A nanobody against an AbrB/MazE/SpoVT family domain: a study in side-chain replacement

Target, an AbrB/MazE/SpoVT family DNA-binding domain-containing protein from Methanosarcinales (possibly one domain of it): MVDNEVKDFINREDRDFRVCTSCSGPVLVPLDMARAKPSDIEIKVGDNTLFVSIVMARYTRRIHKSMLDQYMWLLENGQGCELD
Starting nanobody, 126 residues: QVQLQESGGGLVQAGGSLTLSCAVSGLVSSVKVMGWFRQAPGKEREFVAAIRWASGSTYYTDSVKGRFTISRDNAKNTVFLQMNSLKPEDTAVYYCAALRYNLGDLRRGPDEYDYWGQGTQVTVSS

Here is the predicted structure of the unmutated complex.
């Protein structure tokens, strides 16, 4: 399940995104920041693809707006650690 | 697997026009971005233009803006490069390329594209 706010954001951005793990928890980022892996789960969102790391898919069934909020925080404050 | 085949190259006088085609076959549903690159003798392969397959958004390198138009025919799985007002410095082998990811910036280097055609020669005489 992908929150409507996340779907709307991806559609407005018109590009592919990935949900991955940061040291501050799960985060939604564009593929420019973290490229998809062969093991990722693919979810279609309009004309774009949302990639979800297999690790994240194991622990959550919902792509929550909080993961988008974490991305916005990253943009404002800089990337402090690696993205998985 | 995606296969790309360019056609439409040839010899043309400066100021002339030429249309290149790139036929896309195989797993065409996996293609998110199509691009055109060119390589002049003794030079590196350089970005010319790209198009997002679904939305139709385009990007052009500065030296071709206003002269070249990238377009697509989704029904025929074909991408075109309409080249107008051709100059001798446009002489190169032209390649189409396909990218499986819809990235935020369409201007990408050749190493980021997943599939390539064999190229078609364009020669512009003075």
């Amino acid at each position: 399940m992908v929150d409507n706010e996340v779907k709307d954001f991806i559609n407005r951005e018109d590009r592919d995104f990935r949900v991955c793990t940061s040291c501050s928890g799960p985060v939604l980022v564009p593929l420019d920041m973290a490229r998809a892996k062969p093991s990722d789960i693919e979810i279609k969102v309009g004309d774009n693809t949302l990639f979800v790391s297999i690790v994240m898919a194991r622990y959550t069934r919902r792509i929550h707006k909080s993961m988008l909020d974490q991305y916005m925080w990253l943009l404002e404050n800089g990337q402090g650690c690696e993205l998985d | 697997q995606v296969q790309l085949q360019e056609s439409g190259g040839g010899l043309v006088q400066a100021g002339g026009s030429l249309t290149l085609s790139c036929a896309v076959s195989g797993l065409v549903s996996s293609v998110k971005v199509m691009g055109w690159f060119r390589q002049a003798p003794g030079k590196e392969r350089e970005f010319v233009a790209a198009i997002r397959w679904a939305s139709g958004s385009t990007y052009y390198t500065d030296s071709v803006k206003g002269r070249f138009t990238i377009s697509r025919d989704n029904a025929k799985n074909t991408v075109f490069l309409q080249m107008n007002s051709l100059k001798p410095e446009d002489t190169a082998v032209y390649y189409c390329a396909a990218l499986r990811y819809n990235l935020g910036d369409l201007r990408r280097g050749p190493d980021e594209y997943d599939y390539w055609g064999q190229g078609t020669q364009v020669t512009v005489s003075s």

Both chains are numbered sequentially from their first residue, so the nanobody numbers do not follow an antibody scheme. Every structure and every change in binding described here is a computational prediction, not an observation.

The target site is mixed in character. Its loops supply the acidic residues D14, D16, D32 and D47, the basic residues R15 and R35, and the nonpolar L31 and A36. Its strands add E42, N48, T49 and F51, and a helix contributes N11. In the modelled starting complex, binder K32 in CDR1 forms a salt bridge with target D16 and a hydrogen bond to target T49. In CDR2, binder A54 rests against target D47, and S55 hydrogen-bonds to target D14. CDR3 does most of the work: binder Y101 covers target L31 and F51, L103 also meets L31, and N102 bonds to target D14, D16 and N48 while touching R15. Further along, binder R108 pairs with target D32, though it also sits near the like-charged R35, and binder E112 pairs with that R35.

The first design makes the replacement Y101V in CDR3. It outperforms the starting nanobody in silico and becomes the parent. Binder V101 still lies against target L31 and F51, as Y101 did, while the N102 side chain gives up its hydrogen bond to the backbone of target D14. The contacts do not show where the gain comes from; they show only that a smaller nonpolar side chain can serve this patch.

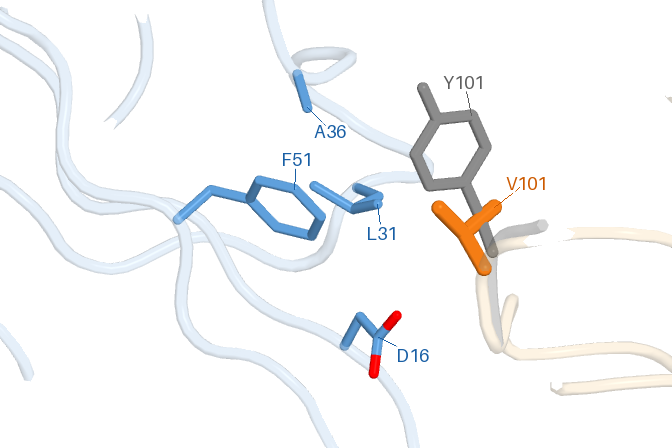
Y101V in close-up, with the old side chain in gray, the new one in orange, and target residues D16, L31, A36 and F51 in blue. Throughout, dashed lines are the polar contacts of just the one model drawn; some don't hold up in repeat predictions, and the text doesn't count them.

Next comes V101H, at the same CDR3 position. Predicted affinity falls sharply, and the parent stays as it was. V101 had been packed against target L31 and F51; for H101 the model offers no dependable placement, so its contacts cannot be read. A likely reason is polarity, since histidine is a poorer match than valine for two nonpolar neighbours.

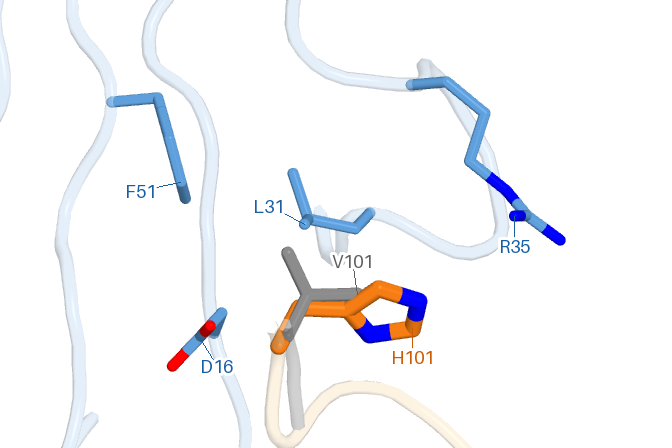
V101H laid onto the parent's pose, with target residues D16, L31, R35 and F51.

The following design carries M34T in CDR1. It is predicted to bind about as well as the parent, which is kept. Neither M34 nor T34 has a lasting contact with the target, which fits the lack of change: this position appears to lie outside the working interface.

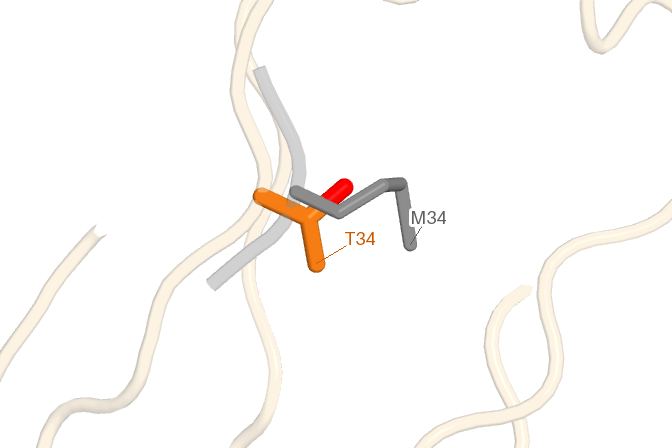
M34T in close-up, with no target residue near enough to be drawn.

Two neighbouring CDR3 residues change together in V101E and N102R. The pair is expected to hurt binding badly, and the parent remains. V101 had covered target L31 and F51, while N102 had touched target R15 and bonded to D16 and N48, partly through its own backbone. The modelled pose is too uncertain to show what replaces these contacts. A charged glutamate probably suits the nonpolar patch poorly, but the design cannot say how much of the loss belongs to either replacement.

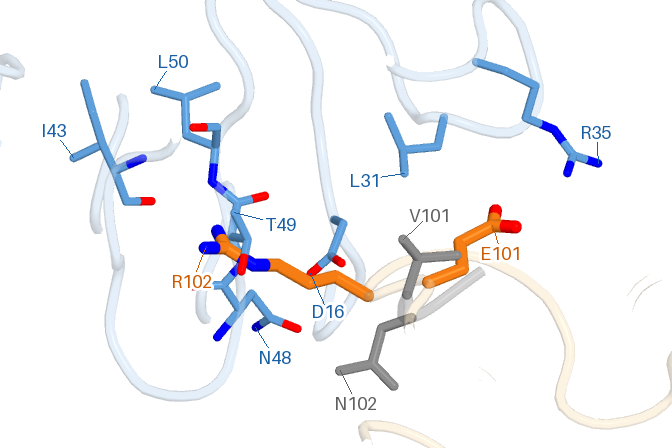
V101E and N102R laid onto the parent's pose, with target residues including D16, L31, R35, N48 and T49.

A54G in CDR2 is combined with L103Y in CDR3. The modelled interaction gets stronger, and both replacements enter the parent. G54 has only a slight contact with target D47, where A54 had rested against it. Y103 meets target L31 and R35, the same two residues that L103 met. Elsewhere, binder N102 regains its bond to the backbone of target D14, and G104 loses a backbone bond to target D32. The larger aromatic side chain at 103 may cover its neighbours more fully, but the two replacements are not separated here.

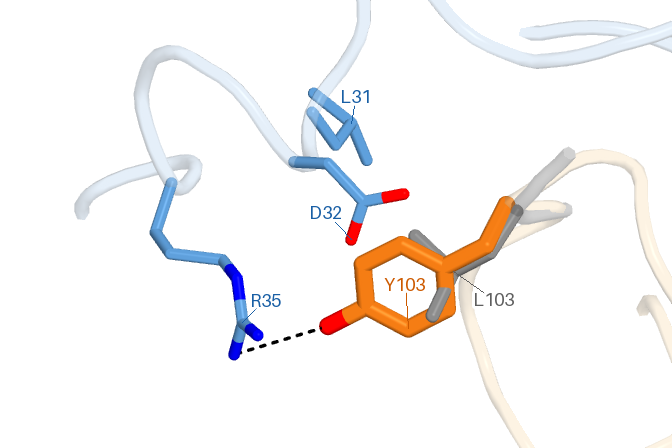
L103Y in close-up, with target residues L31, D32 and R35.

Y103S then alters the newly placed tyrosine. The design underperforms the parent by a wide margin in silico and is not carried forward. Y103 had spanned target L31 and R35, and the model cannot place S103 with any confidence. Serine is small and polar, so it probably cannot replace the surface that tyrosine covers.

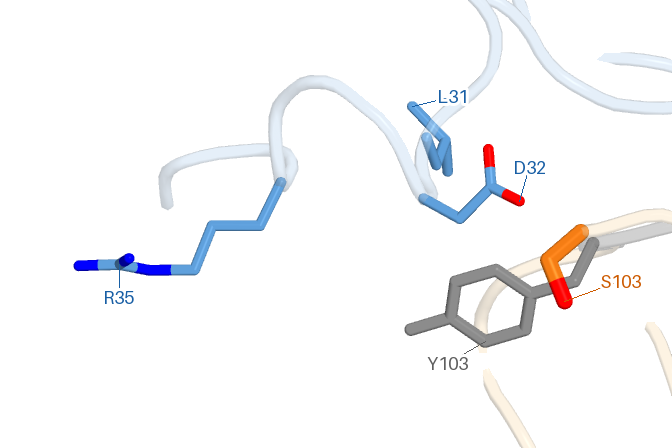
Y103S in close-up, with target residues L31, D32 and R35.

V101T exchanges valine for a side chain of similar size. Even so, it is expected to reduce affinity greatly, and the parent keeps V101. That valine lies against target L31 and F51; no trustworthy position emerges for the threonine. Because size hardly changes, the added polarity is the likelier problem, in line with the result for histidine.

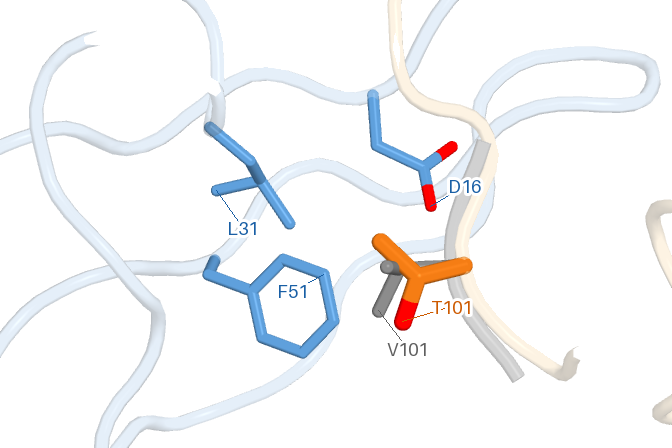
V101T in close-up, with target residues D16, L31 and F51.

N102D, one position along in CDR3, replaces an amide with an acid of nearly the same size. Predicted affinity drops steeply, and the parent is retained. N102 makes a dense set of contacts: its side chain bonds to target N48 and to the backbone of D14, its backbone bonds to D16, and it touches R15. The model gives no firm pose for D102. The new negative charge would sit close to target D14 and D16, and repulsion there is a plausible cause.

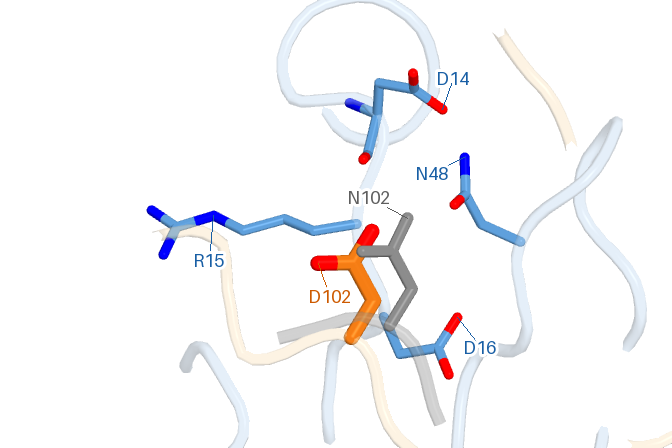
N102D in close-up, with target residues D14, R15, D16 and N48.

In CDR1, K32Y removes a positive charge. The modelled interaction becomes far weaker, so K32 stays in the parent. The lysine had formed a salt bridge with target D16 and a hydrogen bond to T49. How Y32 would sit is left unresolved, but a neutral tyrosine cannot supply the ionic half of that arrangement.

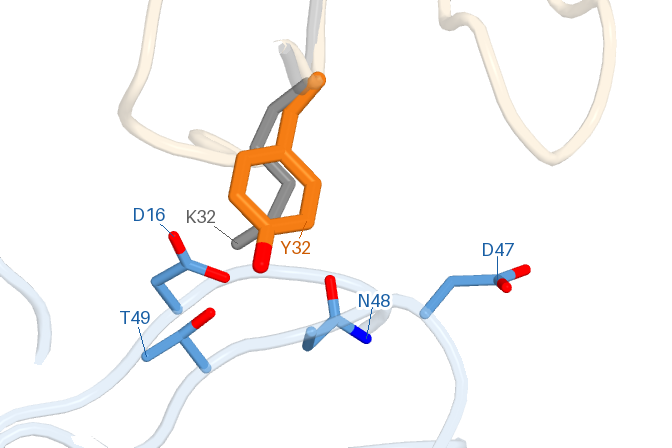
K32Y laid onto the parent's pose, with target residues D16, D47, N48 and T49.

Y103I returns to the centre of CDR3. It is expected to hurt binding severely, and Y103 is kept. I103 only grazes target R15, L31 and D32, whereas Y103 had packed firmly on L31 and R35. There are local gains: binder S55 bonds to target D14, N102 touches D16, and G104 bonds to D32 through its backbone. N102 loses its bond to the backbone of D14. The gains evidently do not compensate in the prediction. Since leucine was workable here earlier, being nonpolar is not enough; the side chain's shape may matter too.

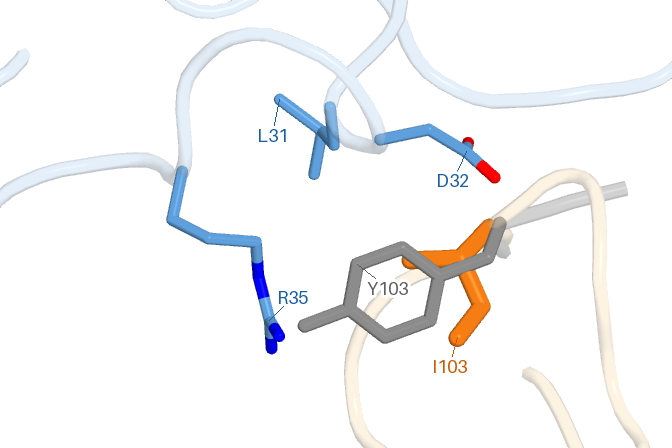
Y103I in close-up, with target residues L31, D32 and R35.

The next design joins S55R in CDR2 to V101Y in CDR3. It outperforms the parent in silico, and both replacements are carried forward. S55 had made only light contact with target D14 and D47; R55 forms salt bridges with both. Y101 covers target L31 and F51 as V101 did, and adds A36. Binder R52 also gains a hydrogen bond to target N48, and R100 a salt bridge with E42. A positive charge between two acids is an attractive explanation, but the credit cannot be divided between the two replacements.

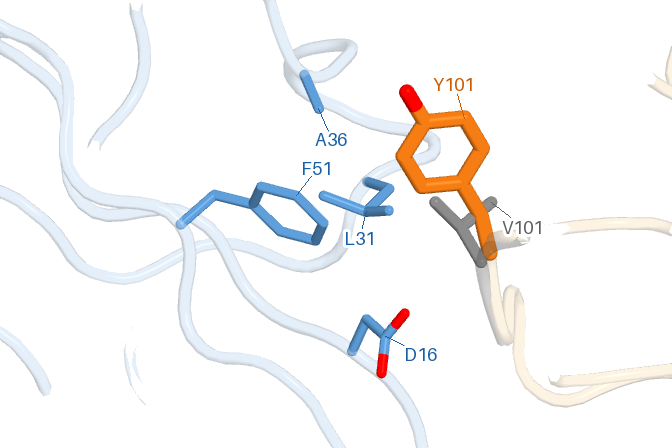
V101Y in close-up, with target residues D16, L31, A36 and F51.

R52K in CDR2 is paired with N102R in CDR3. Predicted affinity collapses, and the parent is unchanged. R52 had formed a salt bridge with target D14 and a hydrogen bond to N48, while N102 held its network around D14, R15, D16 and N48. Neither new side chain can be placed reliably. Lysine keeps the positive charge at 52, so the much bulkier arginine at 102 may be the greater disturbance, but this pair does not prove it.

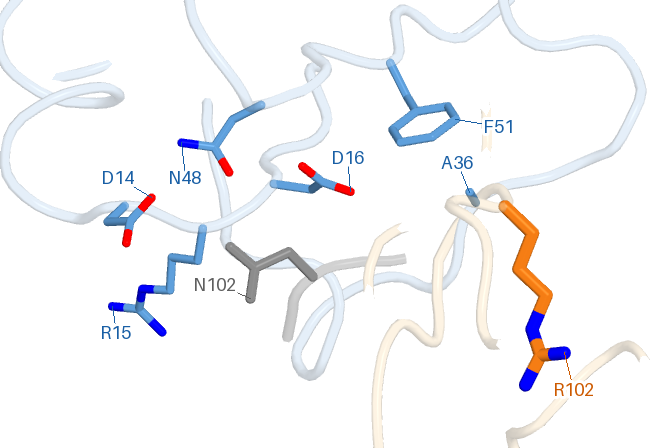
N102R laid onto the parent's pose, with target residues including D14, R15, D16 and N48.

R108I replaces a charged CDR3 residue with a nonpolar one. The design is expected to bind less well, though without the collapse seen in some others, and R108 stays. I108 has no lasting contact with the target, so the salt bridge to target D32 is gone, along with the uncomfortable closeness of R108 to R35. Binder R52 also loses its bond to target N48, and Y103 its contact with R35. Losing the pairing with D32 probably costs more than the relief from R35 returns.

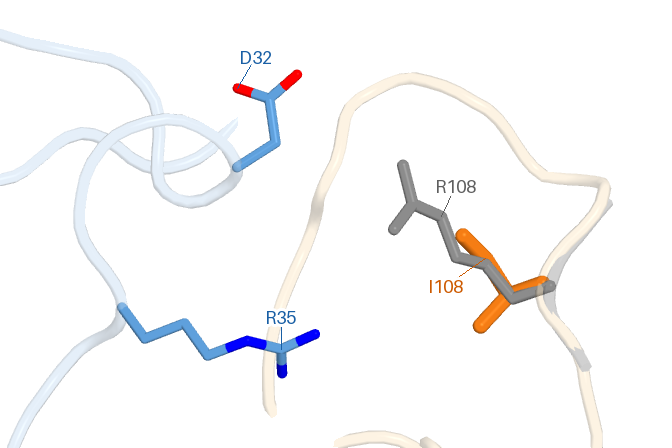
R108I in close-up, with target residues D32 and R35.

K32Y is tried again, now in a parent that carries R55 and Y101. Once more, the model predicts a large loss of affinity, and K32 is retained. The lysine's salt bridge with target D16 and its bond to T49 are again at stake, and Y32 again lacks a dependable pose. The added arginine at 55 evidently does not make up for the charge removed at 32.

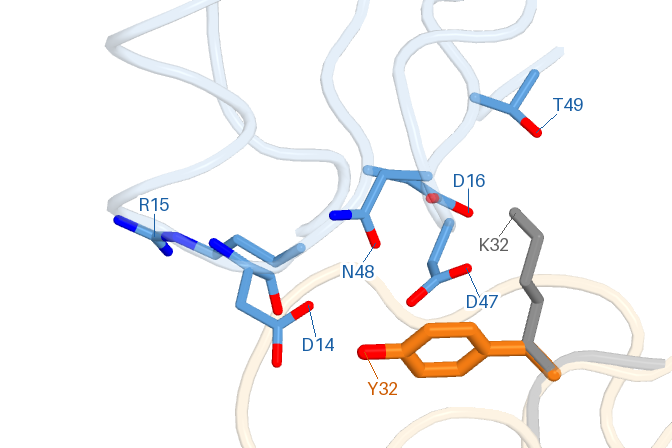
K32Y laid onto the newer parent's pose, with target residues including D14, D16, D47, N48 and T49.

G54A puts a methyl group back into CDR2. The replacement is expected to enhance affinity, and the parent now carries A54. The glycine had scarcely met target D47, while A54 rests against it. This is a single replacement, so the predicted gain belongs to it, and the small added contact is the simplest explanation.

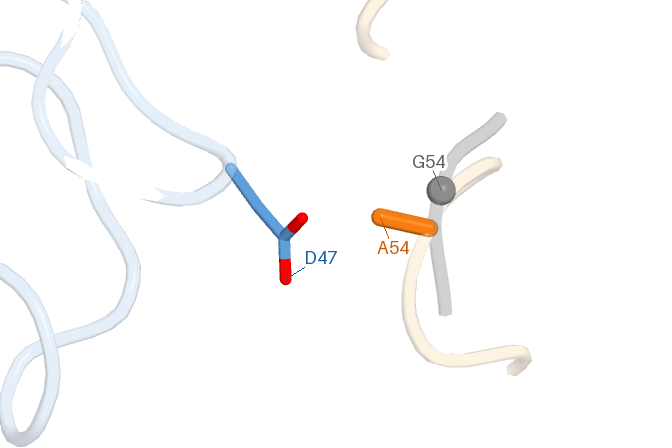
G54A in close-up, with target residue D47.

R55I and R108H remove two arginines at once, one in CDR2 and one in CDR3. The design falls far below the parent in silico, and both arginines are kept. R55 had formed salt bridges with target D14 and D47 and a hydrogen bond to the backbone of N11; I55 merely brushes D14. H108 has no steady contact, so the salt bridge from R108 to target D32 is lost as well. The shared loss of ionic pairing probably explains much of the fall, but its division between the two positions is unknown.

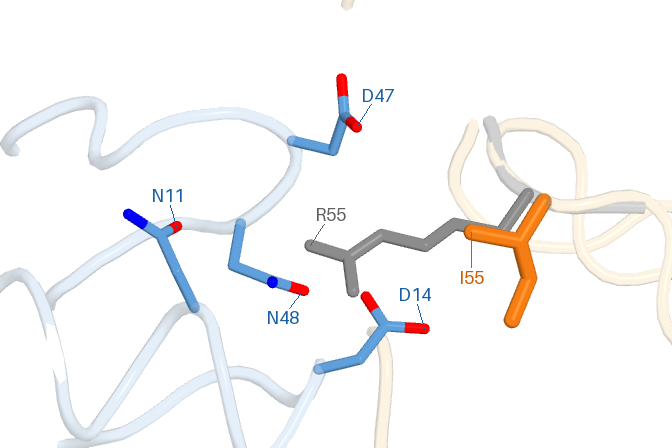
R55I in close-up, with target residues N11, D14, D47 and N48.

Y101L exchanges an aromatic CDR3 side chain for an aliphatic one. Predicted affinity is essentially unchanged, and the parent keeps Y101. L101 still covers target L31 and F51 but loses A36, while binder R108 is no longer crowded by target R35. Leucine is nonpolar enough for this patch, which may be why so little changes.

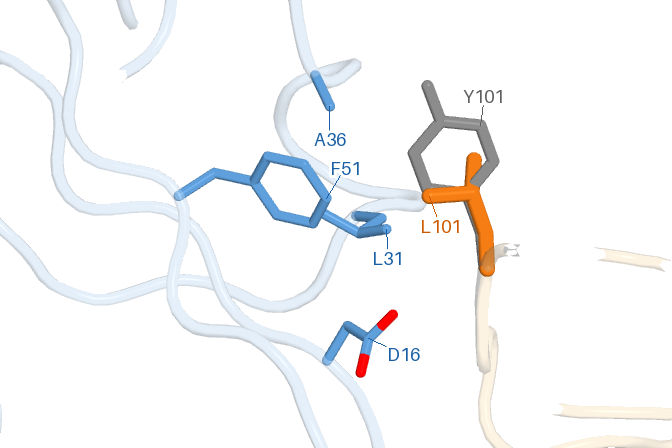
Y101L in close-up, with target residues D16, L31, A36 and F51.

R55Y in CDR2 comes together with Y101W in CDR3. The pair is expected to weaken binding drastically, and neither replacement is adopted. R55 had paired with target D14 and D47 and bonded to the backbone of N11; Y101 had covered L31, A36 and F51. No convincing pose is available for either newcomer. Tyrosine at 55 lacks the positive charge that the two acids can pair with, but the part played by tryptophan remains unresolved.

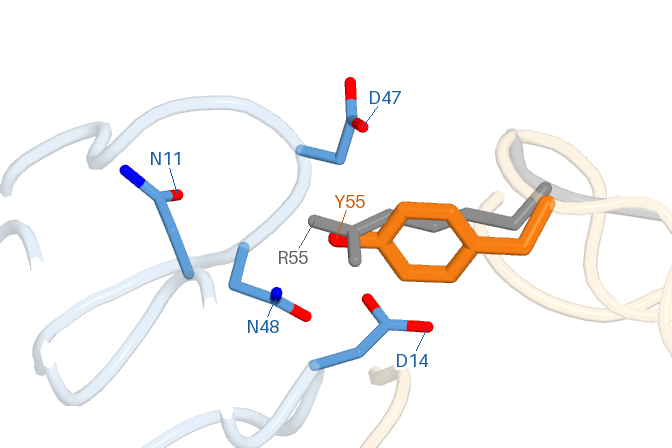
R55Y laid onto the parent's pose, with target residues N11, D14, D47 and N48.

The best design overall is therefore the one completed by G54A. Positions 54 and 101 have returned to their original residues, so it differs from the starting nanobody only by S55R and L103Y, and its predicted affinity is far higher.

Best design: QVQLQESGGGLVQAGGSLTLSCAVSGLVSSVKVMGWFRQAPGKEREFVAAIRWARGSTYYTDSVKGRFTISRDNAKNTVFLQMNSLKPEDTAVYYCAALRYNYGDLRRGPDEYDYWGQGTQVTVSS

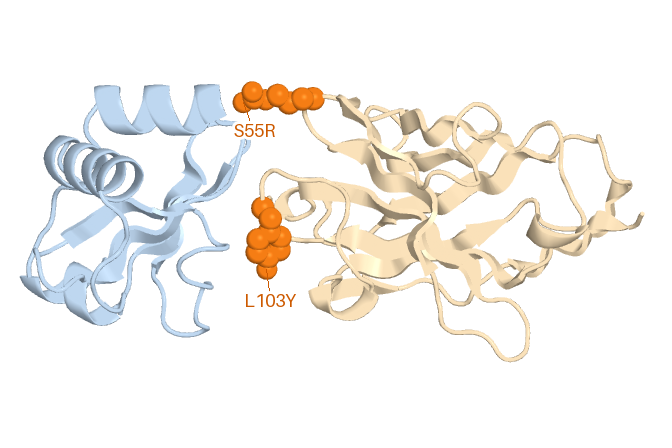
The whole complex of the best design, with the target in pale blue, the binder in pale orange, and the side chains that differ from the start as orange spheres.

What this target wants, so far as the predictions show, is positive charge for its acids and a nonpolar surface for its small greasy patch. At binder position 32 they favor lysine, facing target D16 and T49; tyrosine fails there in two different parents. At 55 they favor arginine, which reaches target D14 and D47, although every change at this position was made alongside another. Arginine at 108 is worth keeping for target D32, since isoleucine alone weakens the prediction. Arginines at 52 and 100 pair with target D14 and E42, but neither has been tested on its own.

Position 101 calls for a side chain that can lie against target L31 and F51. Valine, leucine and tyrosine all serve, while histidine and threonine fail; glutamate and tryptophan appear only in failed pairs. At 103, tyrosine is favored against target L31 and R35. Leucine was workable earlier, but serine and isoleucine are not, so neither a small polar residue nor just any nonpolar one will do.

Asparagine at 102 is best left alone. Aspartate fails by itself, and arginine fails in both pairs that include it. At 54, alanine is favored over glycine beside target D47. Position 34 makes no steady contact and seems to matter little. Above all, the predictions advise against adding negative charge near target D14 and D16, removing the positive charges that answer the target's acids, or placing polar side chains against L31 and F51.